Client: How does a binder grip a site where small and greasy side chains on helices lie beside exposed loop backbone and a few charges? My target is an ASCH domain-containing protein from Nocardiaceae, and my binder is a nanobody, numbered sequentially along its chain.

Target sequence: MIFTDRVARGIASGKVTRVFRRWAAPRVRVGTKLHTKAGVVEIVSVDRVDTKDISDDDARAAGEQSLAALSATLRGTELDPVFRIEVRYTGPDERIELSDRADLSELEVGEISSALERLDRASRRGAWTTAVLVAVADNQGCRAAELATLLGREKESLKLDVRKLKNLGLTRSLDVGYEISSRGATYLRTIRSRSPA

Starting nanobody: QVQLQESGGGLVQPGGSLRLSCAASGSFGGFLLMGWYRQPPGKQREWVATITEDGGTNYADSVKGRFAISRDNAKNTVYLQMNDLKPEDTAVYYCNAVGLLGLSWGQGTQVTVSS

A model of the two together, with the target as the first chain:
């Protein structure tokens, strides 16, 4: 389970107390502690909910402007159940400094990798996710048209695909262009460290 | 650091064929995407073709049906087969690769199509 920097900061400030995920089955347990760039987050509860029962209070507790905005964050097929996950900030990691490159747990890296593999398998163009992420990281601030040329992509289709990476918290949109997020950069650093020289 | 070396350029008559090669060396970790670009005289560099790690191919409209991109993973090499060449295909052709460790460009190879 991974959080965007915005959500992680929201949890640390107390603004975000709920997270919603569409999964075939629960992927976290009550009491699980997740290490984020903002500190340690604990899973307080995991409840299966019907999407029709998600309230305006839920959207606010998730740090979203509206139910429509919250619904736009959900991944997976519409047939998969939605889980409402209560989260709590437990503070900085007193035993492990937040500056350590272990900010992404093995579970979190695995969840990112699984999401990227799903996107790649769904593509008629072939695997694209890691190549786009690397291109964004190496060309910070590059505009969509320039990035599309670099990747041999049609611009509008690339913008949609970059948005999918943004929805996973791996990229950010600037006023002009794109950048890799702190979470995206840590993910890349992690999978690079696992690559043979 | 990966280094890319293009080869196979040259002078050819209209309607002819050439095969370009781009060999990758150094610490690459495998390429995620490789592509061919070209810079015609007095014009900006333009995209020609790309091939993904799993073999997906994409082409610019101006070369579709005439050019074919392929790869040999054992040799870390990508190829561009150029058929039915036209004078407007005259350009310096560049190879580009996106690997896990970053992007790299080749030095370019000249293709001239002239009667």
């Amino acid at each position: 389970m991974i959080f965007t920097d915005r959500v992680a900061r929201g949890i640390a400030s107390g603004k975000v107390t709920r997270v919603f995920r569409r999964w075939a089955a629960p992927r976290v347990r009550v009491g699980t502690k997740l290490h984020t760039k903002a500190g340690v987050v604990e899973i307080v509860s995991v409840d299966r909910v019907d999407t029709k029962d998600i309230s305006d209070d839920d959207a606010r507790a998730a740090g979203e402007q509206s139910l429509a905005a919250l619904s736009a964050t959900l991944r997976g097929t519409e047939l998969d159940p939605v889980f409402r996950i209560e989260v709590r900030y437990t503070g900085p990691d007193e035993r492990i400094e937040l500056s350590d490159r272990a900010d992404l747990s093995e579970l979190e890296v695995g969840e990112i990798s699984s999401a990227l593999e799903r996107l790649d398998r769904a593509s008629r163009r072939g695997a694209w996710t890691t190549a786009v992420l690397v291109a964004v990281a190496d060309n910070q601030g590059c505009r969509a048209a320039e990035l599309a040329t670099l990747l041999g992509r049609e611009k509008e289709s690339l913008k949609l695909d970059v948005r999918k990476l943004k929805n996973l918290g791996l990229t950010r949109s600037l006023d002009v262009g794109y950048e890799i997020s702190s979470r995206g950069a840590t993910y890349l650093r992690t999978i690079r460290s696992r690559s043979p020289a | 650091q990966v280094q890319l070396q293009e080869s196979g350029g040259g002078l050819v008559q209209p309607g002819g064929s050439l095969r370009l090669s781009c060999a990758a060396s150094g610490s690459f970790g495998g390429f995620l995407l490789m592509g061919w670009y070209r810079q015609p005289p007095g014009k900006q560099r333009e995209w020609v073709a790309t091939i993904t790690e799993d073999g997906g191919t994409n082409y610019a409209d101006s070369v579709k049906g005439r050019f074919a991109i392929s790869r040999d993973n054992a040799k870390n090499t990508v190829y561009l087969q150029m058929n039915d060449l036209k004078p407007e295909d005259t350009a310096v052709y560049y190879c580009n690769a996106v690997g896990l460790l970053g992007l790299s460009w080749g030095q370019g190879t000249q293709v001239t199509v002239s009667s």

Consultant: It has to cover the nonpolar surface without stranding polar groups. In the starting model, binder L32, L33 and V98 rest on target helices around A131 and L151, and L100 and L101 meet target R192. Framework Y37 hydrogen-bonds to the backbone of target T149 and L150, and binder D54 to that of A127. Every structure here, like every gain or loss in binding, is computed rather than measured.

Client: The best design so far serves as the template for each trial. What does T52N do in the binder's CDR2?

Consultant: It is expected to enhance affinity, and becomes the template. Threonine only grazes the target's R125–A127 loop, whereas asparagine hydrogen-bonds to the R125 backbone, probably because its amide reaches farther. Binder E53 also settles against A127, while D54 leaves G126.

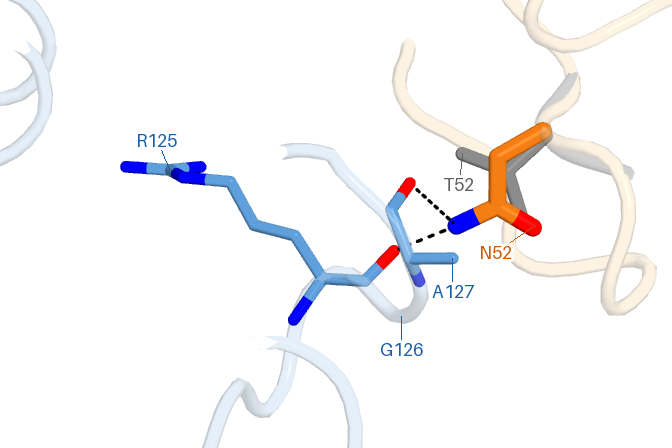
T52N beside target R125, G126 and A127, with the old side chain gray, the new one orange and target residues blue. Each close-up shows one of several predicted models, with close polar atoms joined by dashes; some don't hold up in repeat predictions, and the text doesn't count them.

Client: What about L32Y+L100I, in CDR1 and CDR3?

Consultant: A large reduction in affinity is expected, and the template stays. L32 packs against target T130 and A131, and L100 against I191 and R192. The variant has no reliable pose, so its contacts are unknown and neither replacement can be singled out.

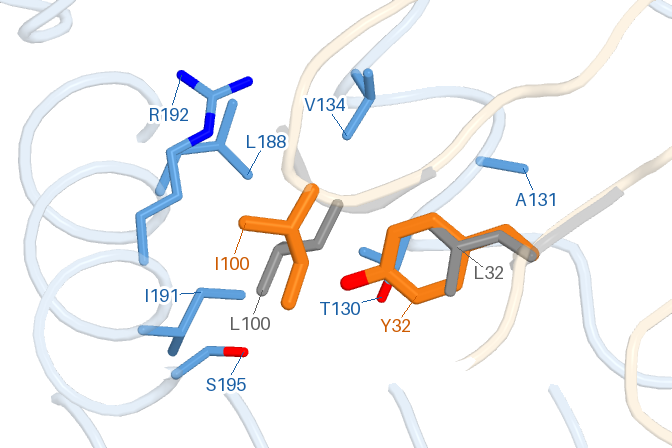
L32Y+L100I overlaid on the template's pose, near target T130, A131, I191 and R192.

Client: And L103I, in CDR3?

Consultant: Affinity is expected to stay about level, so it is not adopted. Leucine's backbone hydrogen bond to target D138 gives way to isoleucine packing on A135 and L150, perhaps an even trade.

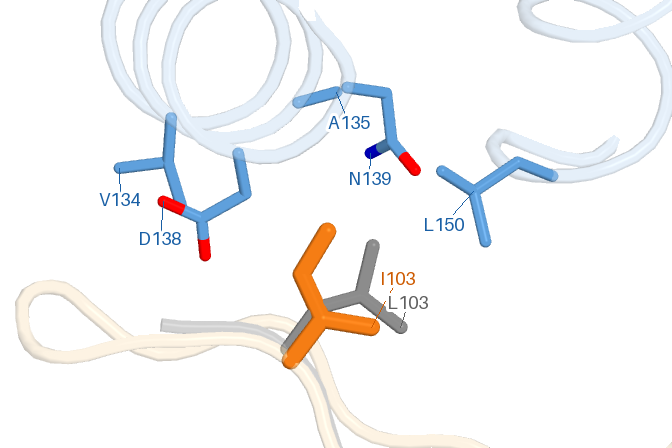
L103I with target A135, D138 and L150.

Client: Suppose it comes as G56V+G99D+L103I?

Consultant: That combination is expected to enhance affinity, and all three are carried forward. I103 now has both the packing and the D138 bond. V56 brushes target R124–G126, where glycine made no lasting contact, and D99, like its predecessor, only skims V134. Elsewhere, binder F28 gains packing on R192, while Y37 and N96 gain bonds to the backbone of target G152 and L150 respectively. The benefit may come from better overall seating, and no single replacement can claim it.

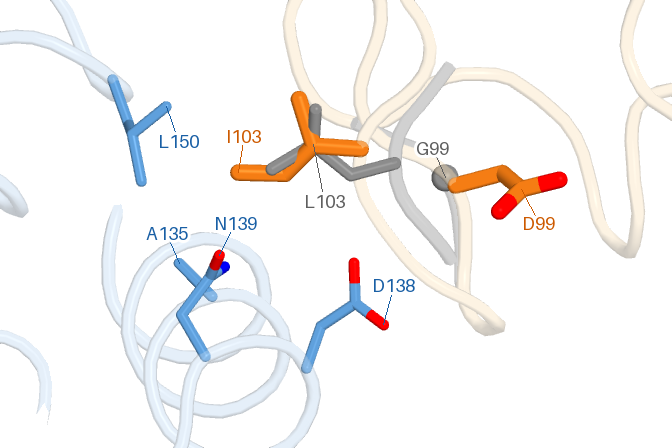
G99D and L103I with target A135, D138, N139 and L150.

Client: How does L33I+N52Q fare?

Consultant: It is expected to reduce affinity sharply and is set aside. In CDR1, residue 33 moves from target L151 to A131, and binder V98 loses V134. Glutamine bonds to the backbone of both R125 and A127, where the current template's N52 bonds only to A127. The extra bond apparently cannot offset the disturbed packing, though either replacement could contribute.

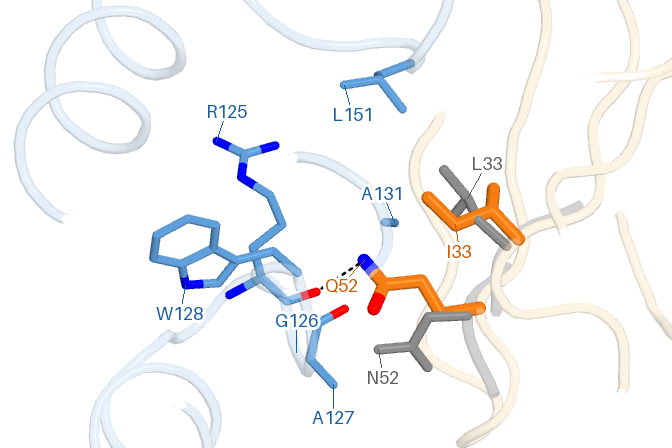
L33I+N52Q with target R125, A127, A131 and L151.

Client: What happens with L100F?

Consultant: Expect reduced affinity, so leucine stays. Phenylalanine keeps the packing on target I191 and the backbone bond to R192, and even adds T130. The contacts do not explain the loss; the rigid ring may simply fit less comfortably.

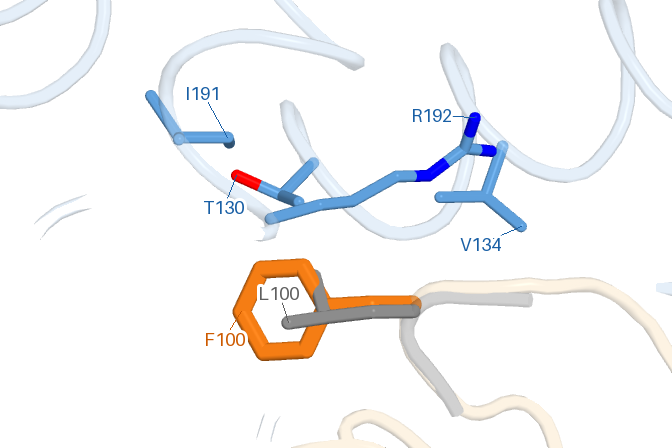
L100F with target T130, I191 and R192.

Client: And next door, L101F?

Consultant: No real change in affinity is expected, and the template stands. Either side chain lies against target R192, although binder F28 loses its contact there in the variant. Arginine's long stem can plausibly support a ring or an aliphatic group.

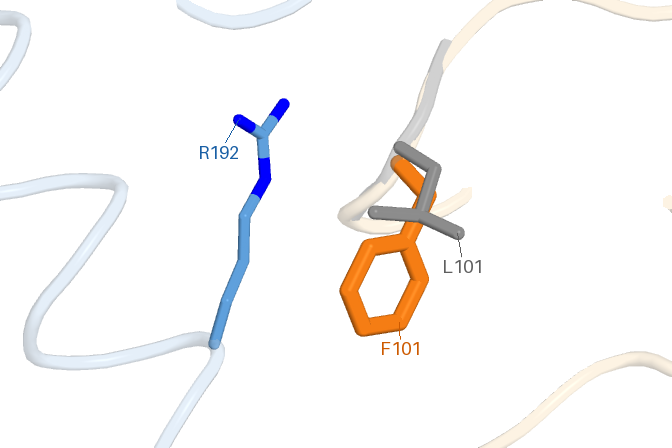
L101F with target R192.

Client: What does T50Q do in CDR2?

Consultant: It is expected to leave affinity much as it is, and is not kept. Threonine hardly reaches target R125, L151 and G152, while glutamine hydrogen-bonds to R125 and the L151 backbone. Those bonds may only repay the cost of shedding water and fixing a flexible side chain.

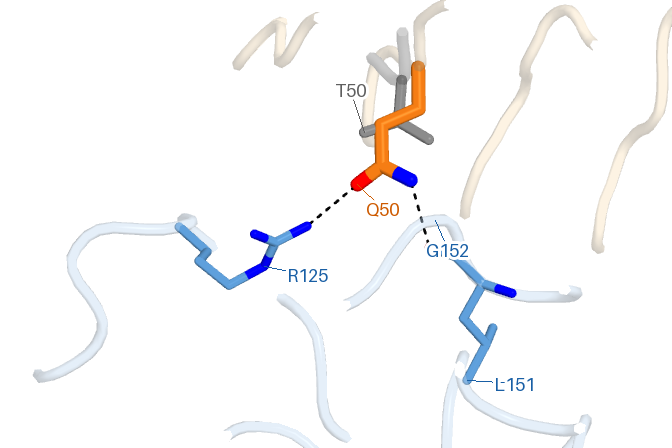
T50Q with target R125, L151 and G152.

Client: And N58H, also in CDR2?

Consultant: The expected affinity is essentially unchanged, as is the template. Histidine packs against target R125, which asparagine only brushes, but covering more of that arginine seems to earn little.

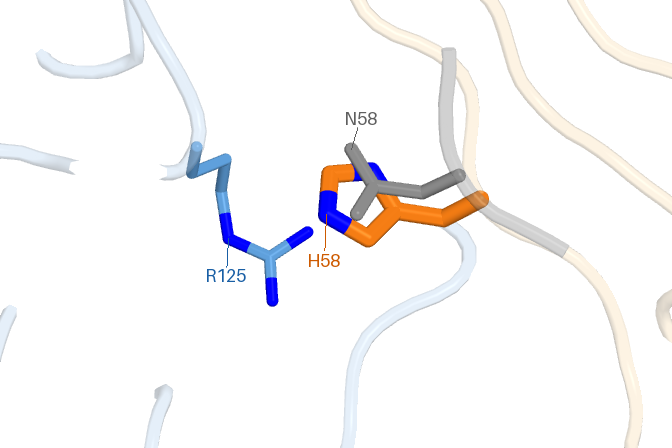
N58H with target R125.

Client: What about L33V?

Consultant: This replacement is expected to reduce affinity and is dropped. Leucine reaches target L151, but the shorter valine merely grazes A131, and binder V98 again loses V134. Isoleucine showed the same two losses, suggesting that branching next to the backbone cannot reproduce leucine's reach.

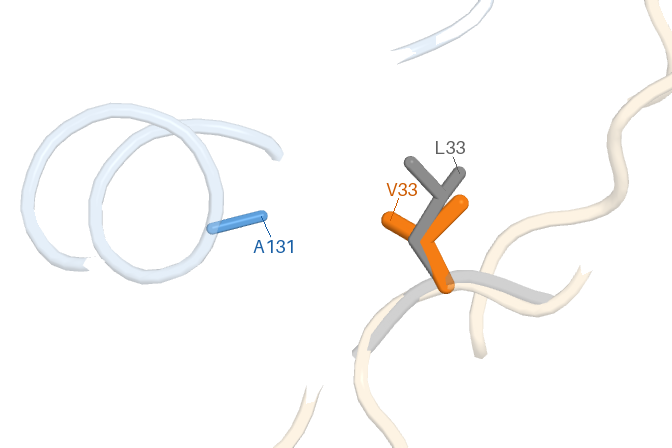
L33V with target A131.

Client: How does N52Q+N58Q compare?

Consultant: Reduced affinity is expected, so both asparagines remain. Q52 again adds a bond to the target R125 backbone alongside that to A127. Q58 only skims R125 and G152, and binder Y37 gains packing on T149. These contacts offer no clear reason for the decline.

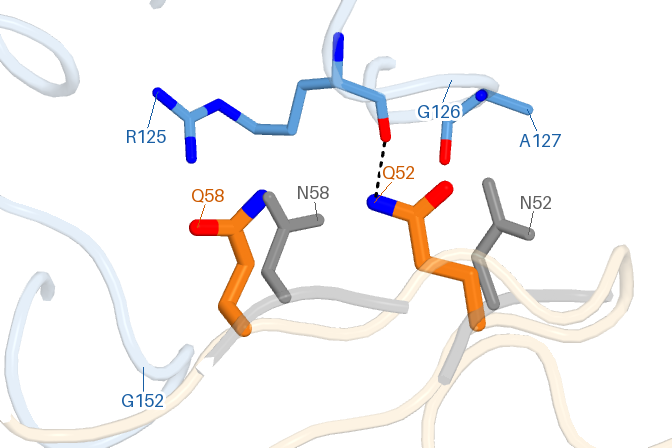
N52Q+N58Q with target R125, G126, A127 and G152.

Client: And N58Q+L101Y?

Consultant: The pair is expected to roughly preserve affinity, without displacing the template. Residue 58 still just grazes target R125. Tyrosine takes over leucine's packing on R192, and binder F28 loses it, as with phenylalanine. Since N58Q is tolerated here, N52Q is the likelier cause of the previous decline.

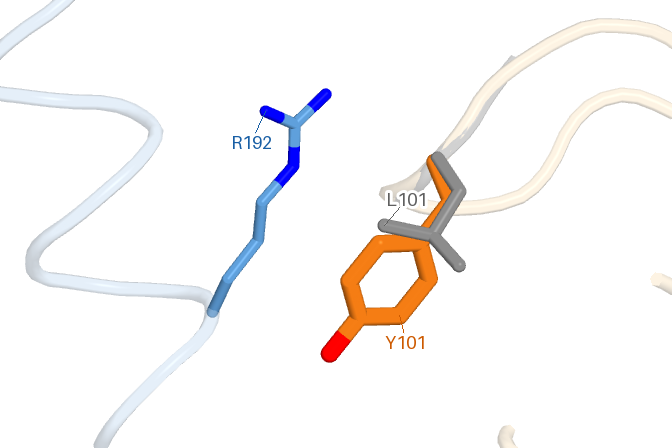
L101Y with target R192.

Client: What comes of F28E+N52Y?

Consultant: Affinity is expected to fall steeply, and neither is retained. In CDR1, phenylalanine's packing on target R192 becomes a faint touch of glutamate on P196, with no salt bridge. Tyrosine rests on A127 without asparagine's backbone bond, and binder L33 loses L151. Any of these losses could matter.

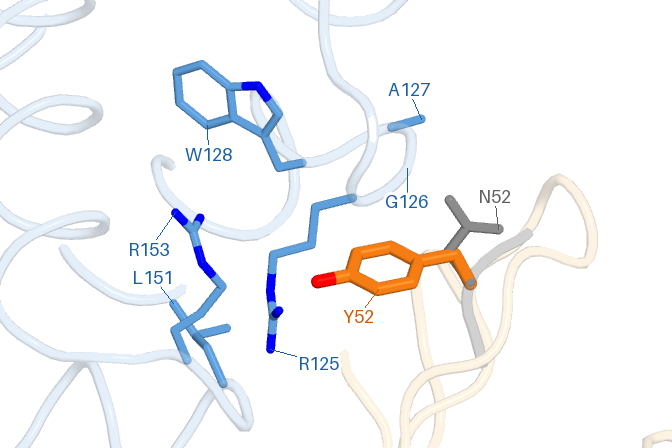
N52Y with target R125, G126, A127 and L151.

Client: What about V98Q+L100V, both in CDR3?

Consultant: They are expected to reduce affinity greatly, so the template holds. Q98 keeps valine's packing on target A131 and V134 and adds a bond to the A131 backbone. V100 keeps the backbone bond to R192 but no longer packs on I191. Binder Y37 and N96 lose their bonds to G152 and L150, and I103 leaves A135. The interface seems to shift as a whole, with the blame unresolved.

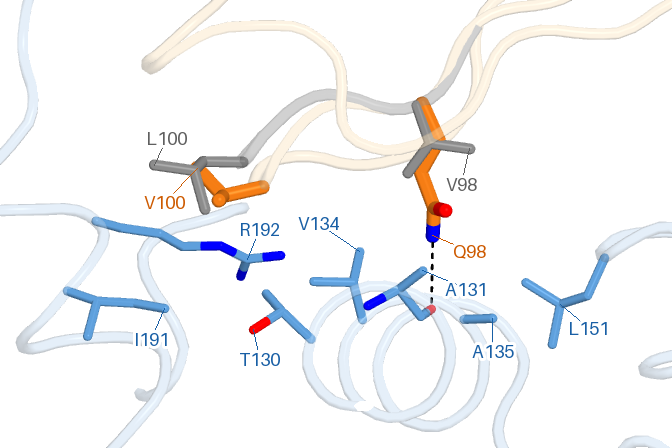
V98Q+L100V with target A131, V134, I191 and R192.

Client: And L32Y+G102R?

Consultant: Enhanced affinity is expected, making this the new template. Y32 keeps target T130 but gives up A131, which binder L33 picks up, and V56 settles on G126. In CDR3, R102 packs against D138, which glycine scarcely touched. Their opposite charges may help, but neither replacement is tested alone. Tyrosine's acceptability here casts suspicion on L100I in the earlier pairing, although the template differed.

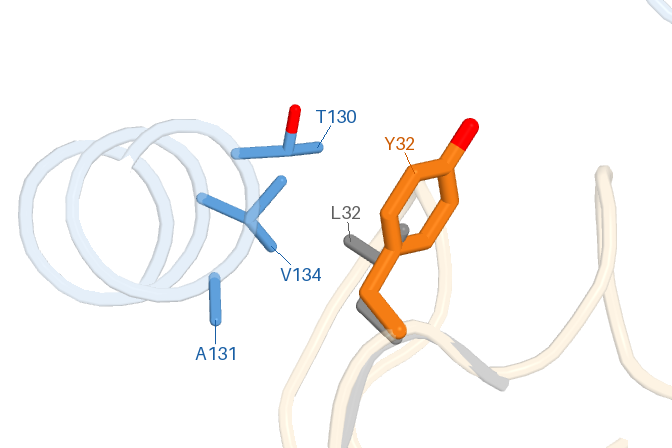
L32Y with target T130, A131 and V134.

Client: What does L33P+L101P do?

Consultant: It is expected to cause a large reduction in affinity and is not kept. The leucines pack on target A131 and L151, and on R192, respectively, but the variant yields no trustworthy pose to compare. Proline restricts the backbone and removes its amide hydrogen, so either loop might be distorted.

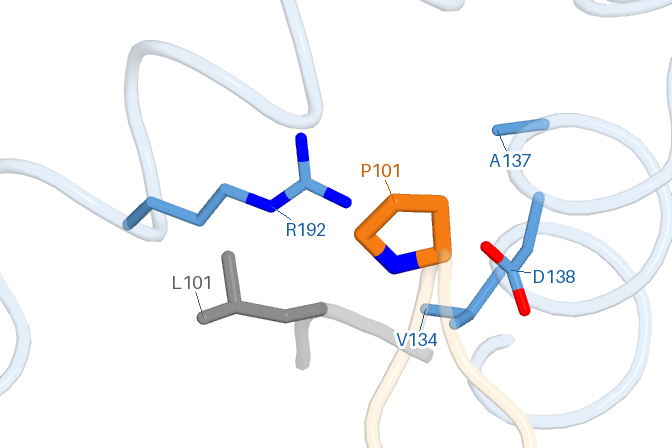
L33P+L101P overlaid on the template's pose, near target V134, D138 and R192.

Client: Which design comes out best overall?

Consultant: The one carrying L32Y+T52N+G56V+G99D+G102R+L103I. Its modelled interface is confident, and it is expected to enhance affinity greatly over the start.

Final nanobody: QVQLQESGGGLVQPGGSLRLSCAASGSFGGFYLMGWYRQPPGKQREWVATINEDGVTNYADSVKGRFAISRDNAKNTVYLQMNDLKPEDTAVYYCNAVDLLRISWGQGTQVTVSS

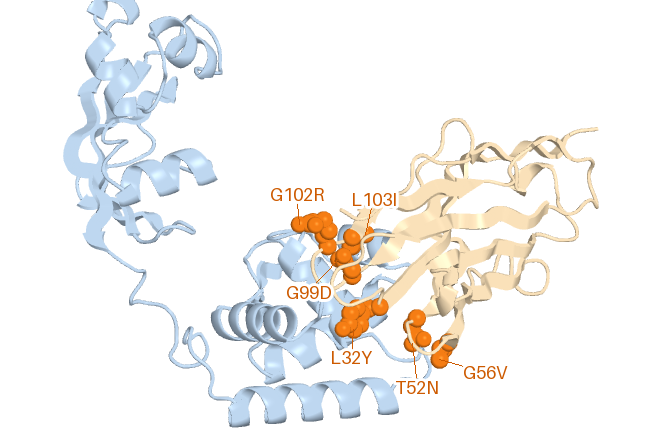
The final complex, with the target pale blue, the binder pale orange and side chains that differ from the start as orange spheres.

Client: So what does this target want from a binder?

Consultant: The predictions favor nonpolar side chains fitted closely to its helices: binder L33 on target A131 and L151, V98 on A131 and V134, L100 on I191 and R192, and I103 on A135 and L150. They favor polar groups that meet exposed target backbone, with N52 at A127, and Y37 and N96 around L150 and G152. Y32 by T130, V56 by G126 and R102 by D138 are supported only within combinations. Positions 50 and 58 tolerate the polar alternatives tried, and 101 accepts leucine or an aromatic ring.

They disfavor valine at 33 and phenylalanine at 100. With less certainty, because the evidence comes from pairs, they disfavor other departures from those leucines, larger residues at 52, glutamate at 28, glutamine at 98 and prolines in the contact loops. Above all, avoid giving up fitted packing for an extra hydrogen bond.